The target is a TIGR01244 family protein from Alteromonadaceae.

Target sequence: MPVNTITAEFSVSGPLDQNAINNLAAKGATLLINVRPDNECAGQTNDTALAAMAEKAGLTYAFIPVTSGDYPDDKIAAFASVLASCDGAVHGLCRTGTRAAHLWALAKCKAGVNKVWLQQQLVQAGIDVAPLLANCEPLNNKKAAA

Starting minibinder sequence: MSEEEVLRLVKRLKVFGKRIEREAKRHGKYVRVEFVPYINSDGRLRYLVVIKLIREPSKKGRYRFQLIDVAPATPEAFRKMREALARILRQ

Predicted complex (target, then binder):
Amino acid sequence: MPVNTITAEFSVSGPLDQNAINNLAAKGATLLINVRPDNECAGQTNDTALAAMAEKAGLTYAFIPVTSGDYPDDKIAAFASVLASCDGAVHGLCRTGTRAAHLWALAKCKAGVNKVWLQQQLVQAGIDVAPLLANCEPLNNKKAAA
Amino acid sequence: MSEEEVLRLVKRLKVFGKRIEREAKRHGKYVRVEFVPYINSDGRLRYLVVIKLIREPSKKGRYRFQLIDVAPATPEAFRKMREALARILRQ
Repeated sequence: MPVNTITAEFSVSGPLDQNAINNLAAKGATLLINVRPDNECAGQTNDTALAAMAEKAGLTYAFIPVTSGDYPDDKIAAFASVLASCDGAVHGLCRTGTRAAHLWALAKCKAGVNKVWLQQQLVQAGIDVAPLLANCEPLNNKKAAA
Repeated sequence: MSEEEVLRLVKRLKVFGKRIEREAKRHGKYVRVEFVPYINSDGRLRYLVVIKLIREPSKKGRYRFQLIDVAPATPEAFRKMREALARILRQ
């Protein structure tokens, strides 16, 4: 599946094999986030196999499964947490990359990143997040302690 | 669940998380159980339980890790932590 670059530090795709994951690492990726639930289709590379591939490539790996169009607050928070834990480029995968891009946009919006800028980044990749972000309200202080 | 109830539950989960970390260490596994606050869409404070298996330091002195599970900090999280430990110990 082709890799869709969203920003210099974030890209998305559909399923990846070991060679594709190695290439991400060679280009500076440090984190692979799989948001595709296991068993969505026959022959799908599952969570444990992807984790092993990421380990071989030297990447940190996170499994944050969501179904299309359903992004609960805890999943958005999980995505935000793992983004914050890594300094290098991040790659998200699901069936097409769209769910990963949606979670990225929601996580960044909650962190206070400008919604218009987020839409501009994703529209360039053919992903419209304006409806998704319409009801997103950033939490404005240093910590989401409140 | 009120903020006070959430904080009391998180306190109990933190104690249990330390037990998980110690048990993993007895088997040569370095586990971190972290609690990350977030605000729910209804404006209420919630926490994630984040369970990481720590690998090796990265190039920049950070740790590589595997995210074993991330789940809301609810009473079910006690079970999730036990299951995560079982998965880690099978590795």

Every structure and every judgment about binding here comes from computation rather than measurement.

## Mutant 1: position 45

Q: The binder's Leu45, on its second strand, makes no consistent contact with the target. What is the effect of isoleucine in place of Leu45?

A: The mutation is predicted to be neutral, so the starting design remains the current lead. Ile45 finds no lasting partner either, which probably explains why its different branching goes unnoticed.

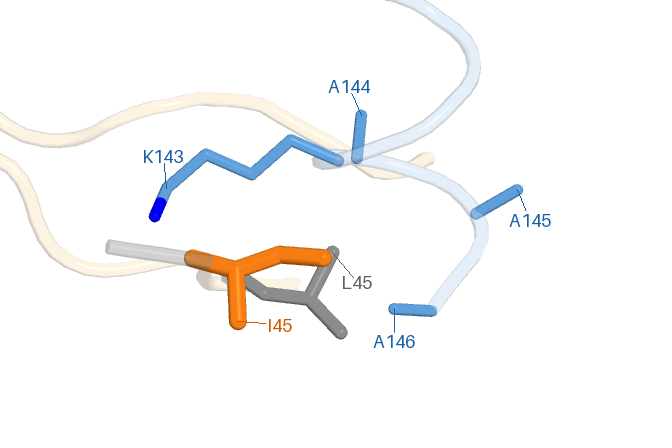
Isoleucine (orange) in place of binder Leu45 (gray), with target Lys143, Ala144, Ala145 and Ala146 in blue. Here and below, any dashes link polar atoms that lie close in one sampled model; the text follows the consensus of the predictions, so the two can differ.

## Mutant 2: position 38

Q: Tyr38, on the binder's first strand, lies against the target's helical residues Asp73, Asp74 and Ala77. How does leucine in place of Tyr38 fare?

A: It ranks far lower than the current lead and is dropped. The binder can no longer be placed reliably on the target. Leucine is hydrophobic but lacks a broad, flat ring, which may be what this surface requires.

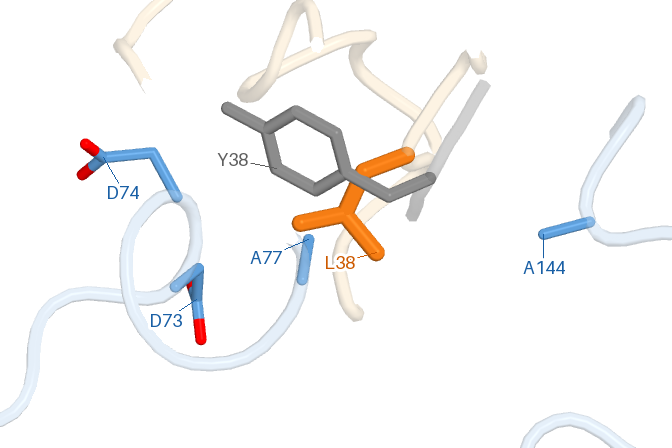
Leucine in place of binder Tyr38, overlaid on the earlier pose, with target Asp73, Asp74 and Ala77.

## Mutant 3: position 38

Q: What about glutamine in place of the binder's Tyr38, offering an amide where the ring meets target Asp73, Asp74 and Ala77?

A: This is predicted to be strongly deleterious, and Tyr38 stays. Again no convincing arrangement of the complex emerges. Since neither a polar nor an aliphatic replacement serves, the size and shape of tyrosine probably matter.

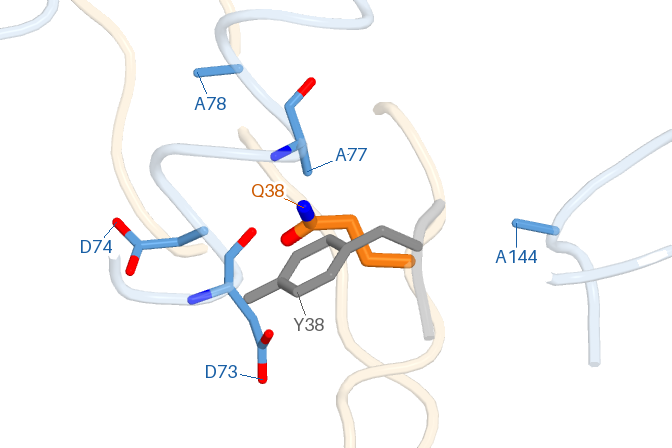
Glutamine in place of binder Tyr38, overlaid on the earlier pose, with target Asp73, Asp74, Ala77 and Ala78.

## Mutant 4: position 62

Q: Arg62, in a binder loop, rests against target Asp87 and forms a salt bridge with it. What follows from lysine in place of Arg62?

A: The mutant ranks about level with the current lead, which is retained. Lys62 still touches target Asp87 but loses the salt bridge, while binder Lys52 gains a hydrogen bond to target Ser85. Either the bridge contributes little or the new bond may offset its loss.

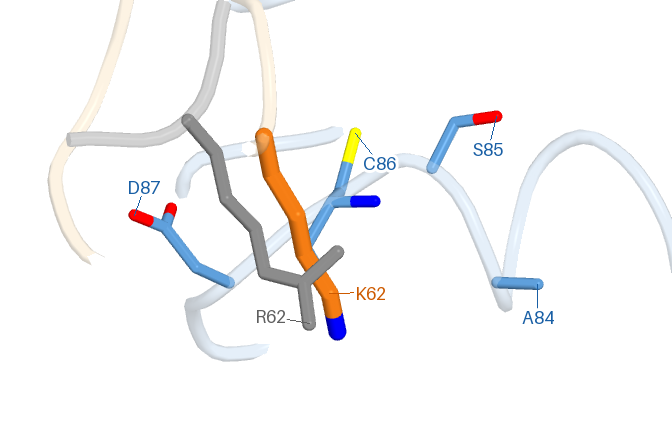
Lysine in place of binder Arg62, with the old binder overlaid on the new pose beside target Ser85, Cys86 and Asp87.

## Mutant 5: positions 37 and 55

Q: The binder's Pro37, on the first strand, has no regular target partner, while its loop residue Arg55 forms a salt bridge with target Glu55. What happens with arginine in place of Pro37 and leucine in place of Arg55?

A: The pair ranks far lower, and neither mutation is kept. The modelled complex is too uncertain for its contacts to be read. Removing the charge pair or altering the strand's shape could be responsible, and this mutant cannot separate the two.

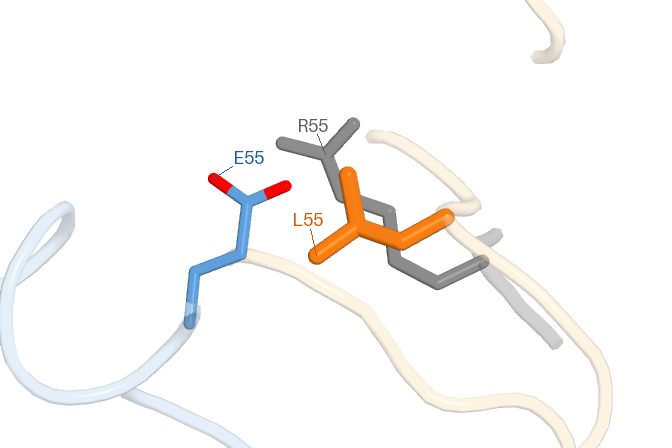
Leucine in place of binder Arg55, with target Glu55.

## Mutant 6: positions 50 and 62

Q: Val50, on the binder's second strand, only grazes target Ser81, and binder Arg62 pairs with target Asp87. How does the design respond to asparagine in place of Val50 and asparagine in place of Arg62?

A: The combination is predicted to be beneficial and becomes the current lead. Asn50 hydrogen-bonds to target Ser81, and Asn62 to target Asp87. The binder's Val36, Arg64 and Phe65 also gain contact with the target's Ser81, Leu59 and Val82, respectively. Short amides plausibly suit these polar partners, though neither mutation can be credited alone.

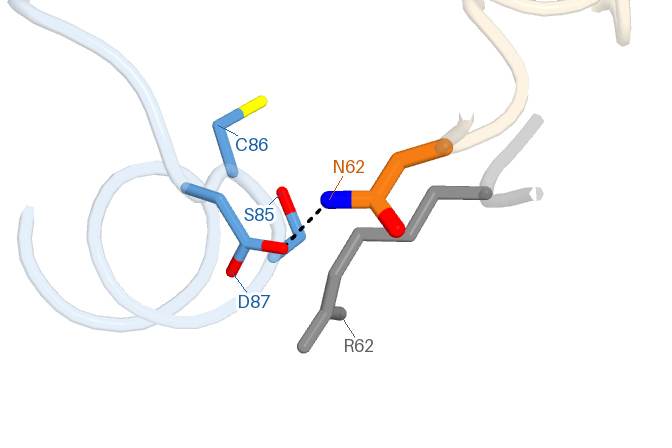
Asparagine in place of binder Arg62, with target Ser85, Cys86 and Asp87.

## Mutant 7: position 36

Q: Val36, on the binder's first strand, now sits against target Ser81. What does aspartate in place of Val36 do?

A: It ranks lower, so valine stays. Asp36 forms a hydrogen bond to target Ser81, but binder Asn50 loses its own. Contacts from binder Ile39 to target Lys143 and from binder Phe65 to target Val82 also disappear. Aspartate seems to compete for an already satisfied hydroxyl, while bringing a charge that is costly to remove from water.

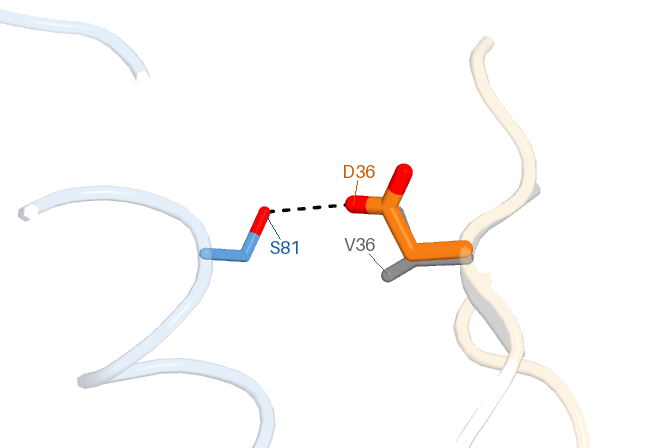
Aspartate in place of binder Val36, with target Ser81.

## Mutant 8: position 48

Q: From the binder's second strand, Leu48 reaches target Asp74, Ala77 and Ala78. Where does a mutant with threonine in place of Leu48 rank?

A: It ranks lower than the current lead and is set aside. Thr48 touches target Asp74 but neither alanine. The shorter, more polar side chain probably leaves their methyl groups less well covered.

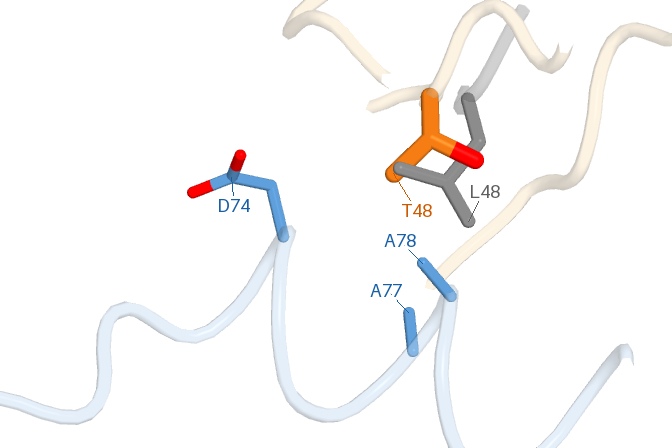
Threonine in place of binder Leu48, with target Asp74, Ala77 and Ala78.

## Mutant 9: position 40

Q: Asn40, on the binder's first strand, has only a glancing contact with target Asp73. What is expected from threonine in place of Asn40?

A: This mutant ranks higher and takes over as the current lead. Thr40 lightly brushes target Asp73 and Lys142, while binder Ile39 and Phe65 lose touch with target Lys143 and Val82, respectively. These contacts do not explain the gain. Threonine's general preference for strands is one possible cause.

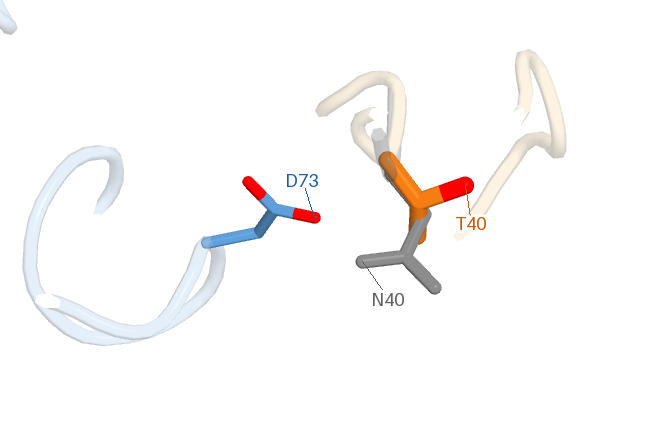
Threonine in place of binder Asn40, with target Asp73.

## Mutant 10: position 39

Q: Ile39, also on the binder's first strand, leans on target Leu139. How does valine in place of Ile39 compare?

A: The ranking is essentially unchanged, and the current lead keeps isoleucine. Val39 contacts target Lys143 instead of Leu139, so one modest contact may simply replace another.

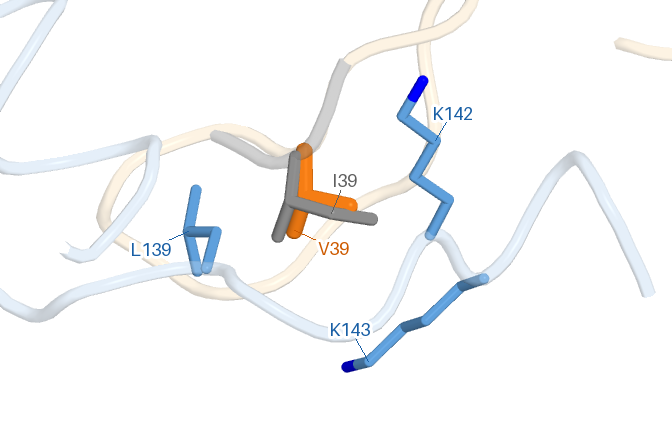
Valine in place of binder Ile39, with target Leu139, Lys142 and Lys143.

## Mutant 11: positions 40 and 48

Q: Binder Thr40 skims target Asp73 and Lys142, and binder Leu48 covers target Asp74, Ala77 and Ala78. What comes of valine in place of Thr40 together with phenylalanine in place of Leu48?

A: Together they are predicted to be strongly deleterious, and both are discarded. Val40 just reaches target Asp73, while Phe48 meets target Ala77, Ala78 and Ser81. Binder Asn50 loses its hydrogen bond to target Ser81, binder Arg64 its salt bridge to target Glu55, and binder Phe65 its contact with target Ser85. The larger ring may crowd Asn50, but a cost from Val40 cannot be excluded.

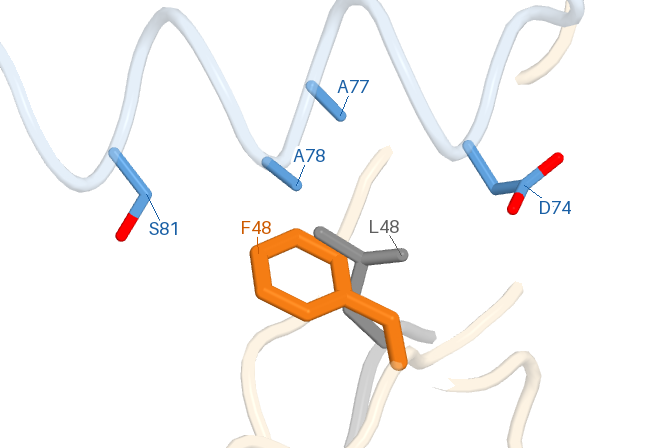
Phenylalanine in place of binder Leu48, with target Asp74, Ala77, Ala78 and Ser81.

## Mutant 12: position 64

Q: The binder's loop residue Arg64 forms a salt bridge with target Glu55 and lies along target Gly58 and Leu59. What is the result of leucine in place of Arg64?

A: The mutation is predicted to be deleterious and is not carried forward. Of those target partners, Leu64 retains only Gly58. In this pose, arginine's reach and positive charge both appear useful.

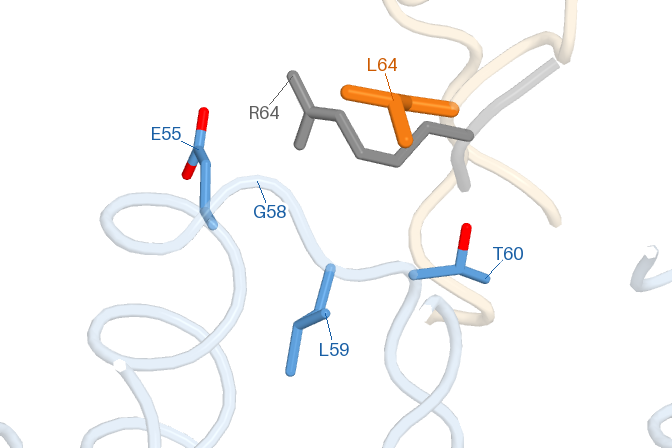
Leucine in place of binder Arg64, with target Glu55, Gly58, Leu59 and Thr60.

## Mutant 13: positions 55 and 65

Q: Binder Arg55 pairs with target Glu55. The binder's loop residue Phe65 touches target Thr60 and Ser85, and its backbone hydrogen-bonds to target Thr60 and to the backbone of target Tyr61. What happens with glutamate in place of Arg55 and aspartate in place of Phe65?

A: The mutant ranks far lower, leaving the current lead as it is. The binder shifts, its new Glu55 has no stable partner, and Asp65 scarcely reaches target Thr60. Binder Thr40 and Leu67 settle against target Asp73 and Val82, respectively, but binder Leu48 leaves target Asp74, and binder Arg64 leaves target Glu55 and Leu59. Charge repulsion at position 55 and lost hydrophobic contact at position 65 could each contribute.

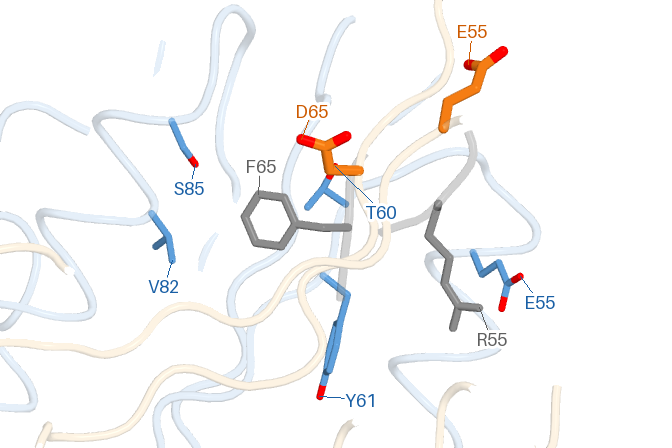
Glutamate in place of binder Arg55 and aspartate in place of binder Phe65, with target Glu55, Thr60, Tyr61 and Ser85.

## Mutant 14: position 65

Q: Binder Phe65 engages target Thr60, Tyr61 and Ser85. How does threonine in place of Phe65 fare as a single mutation?

A: It is predicted to be highly deleterious and is not adopted. Thr65 makes no persistent target contact. Binder Leu48 also parts from target Asp74, and target Glu55 loses its packing with binder Arg55 and its salt bridge with binder Arg64. Threonine may be too small or too polar to seat this loop.

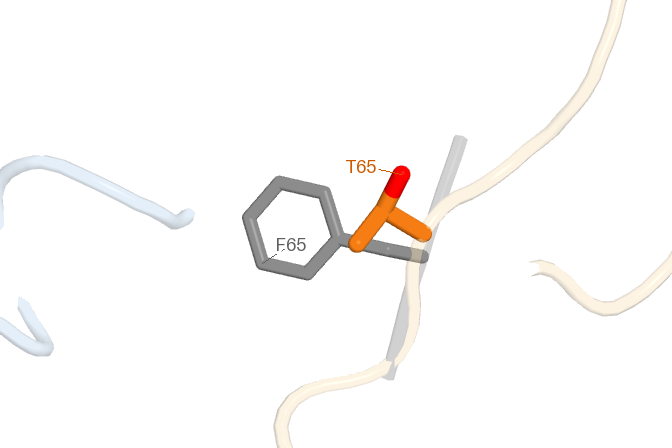
Threonine in place of binder Phe65, with the old binder overlaid on the new pose and no target residue near enough to draw.

## Mutant 15: position 65

Q: At the same site by target Thr60, Tyr61 and Ser85, what does leucine in place of the binder's Phe65 do?

A: It ranks higher, making this mutant the current lead. Leu65 keeps the packing and backbone hydrogen bond with target Thr60, and the pose shifts. Binder Gln66 now pairs backbone to backbone with target Tyr61 and touches target Glu55, while binder Lys52 hydrogen-bonds to target Ser85.

The binder's Leu48, Arg55 and Arg64 lose the same contacts as with threonine, so those losses alone do not decide the outcome. Leucine plausibly supplies hydrophobic bulk that threonine and aspartate lack, while letting the binder's third strand settle differently than phenylalanine allows.

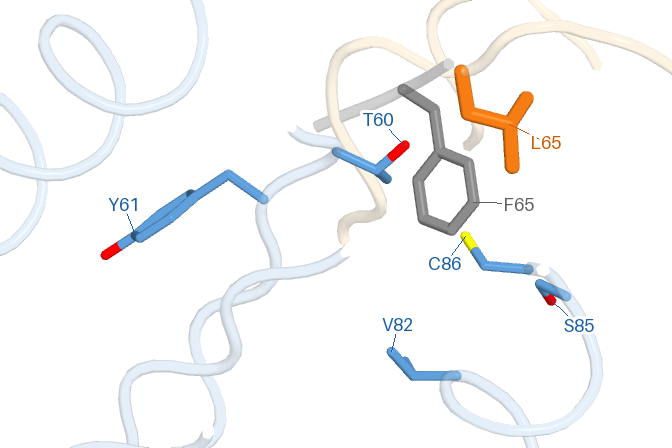
Leucine in place of binder Phe65, with target Thr60, Tyr61, Val82 and Ser85.

## Mutant 16: position 70

Q: Val70, on the binder's third strand, rests on target Ala78. What is the effect of glutamate in place of Val70?

A: The design ranks far lower, and valine is retained. No dependable pose is predicted. A likely reason is that a longer, charged side chain fits poorly against a small nonpolar patch with acidic residues nearby.

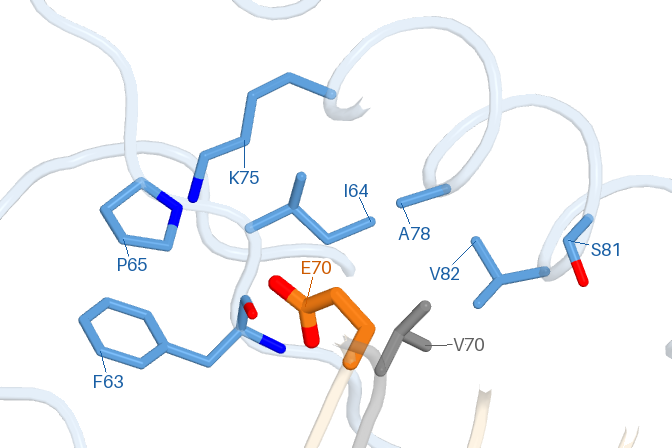
Glutamate in place of binder Val70, with target Phe63, Ala78, Ser81 and Val82 among the residues drawn.

## Mutant 17: position 39

Q: In the current lead, binder Ile39 touches target Leu139 and Lys143. What follows from tyrosine in place of Ile39?

A: The mutation is predicted to be neutral, and the current lead stands. Tyr39 keeps contact with target Lys143 but not Leu139. With both valine and tyrosine tolerated, this position appears to demand no exact fit.

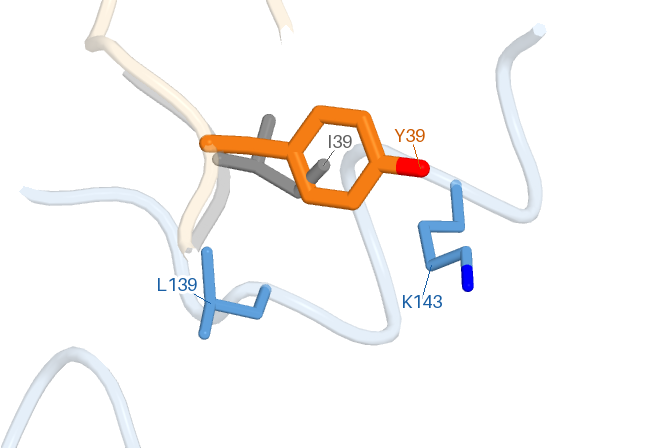
Tyrosine in place of binder Ile39, with target Leu139 and Lys143.

## What the predictions favor

The best design overall is mutant 15, which carries threonine in place of Asn40, asparagine in place of both Val50 and Arg62, and leucine in place of Phe65. It ranks far higher than the starting design, and its interface is predicted with confidence.

Final sequence: MSEEEVLRLVKRLKVFGKRIEREAKRHGKYVRVEFVPYITSDGRLRYLVNIKLIREPSKKGNYRLQLIDVAPATPEAFRKMREALARILRQ

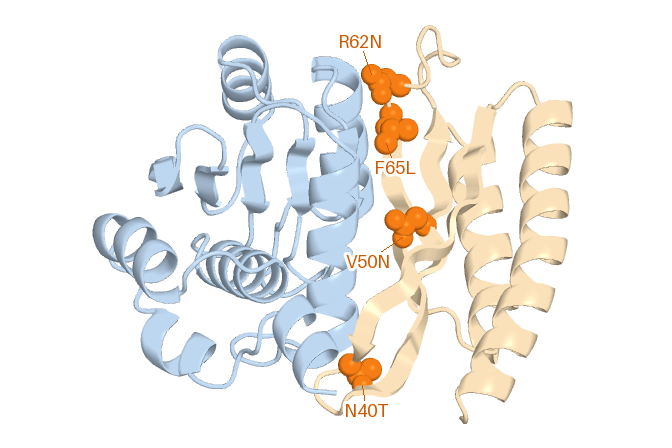
The final complex, with the target in pale blue, the binder in pale orange and side chains that differ from the start as orange spheres.

Against the target's helical surface from Asp73 to Ala78, the predictions favor tyrosine at binder position 38, leucine at 48 and a compact nonpolar residue such as valine at 70. Farther along, target Ser81 and Ser85 take hydrogen bonds from binder Asn50 and Lys52, although Asn50 is introduced only together with Asn62. Binder Ser41 hydrogen-bonds to target Asp73. Beside it on the binder, threonine is preferred to asparagine at 40, and position 39 is permissive.

At the target's strand, the predictions favor a sizeable hydrophobic residue at binder position 65, with leucine the best of those tried, and backbone pairing of binder Gln66 and Ile68 with target Tyr61. Positive side chains complement the target's acids: binder Arg55 pairs with target Glu55, and binder Arg87 with target Asp47, though neither is tested alone. Arginine is also preferred to leucine at binder position 64, at least before the pose shifts.

The predictions argue against replacing the binder's ring at 38 with leucine or glutamine, putting small polar residues at 48 or 65, and introducing acids at 36 or 70. Phenylalanine at 48 and the removal of binder Arg55 also warrant caution, although that evidence comes only from double mutants.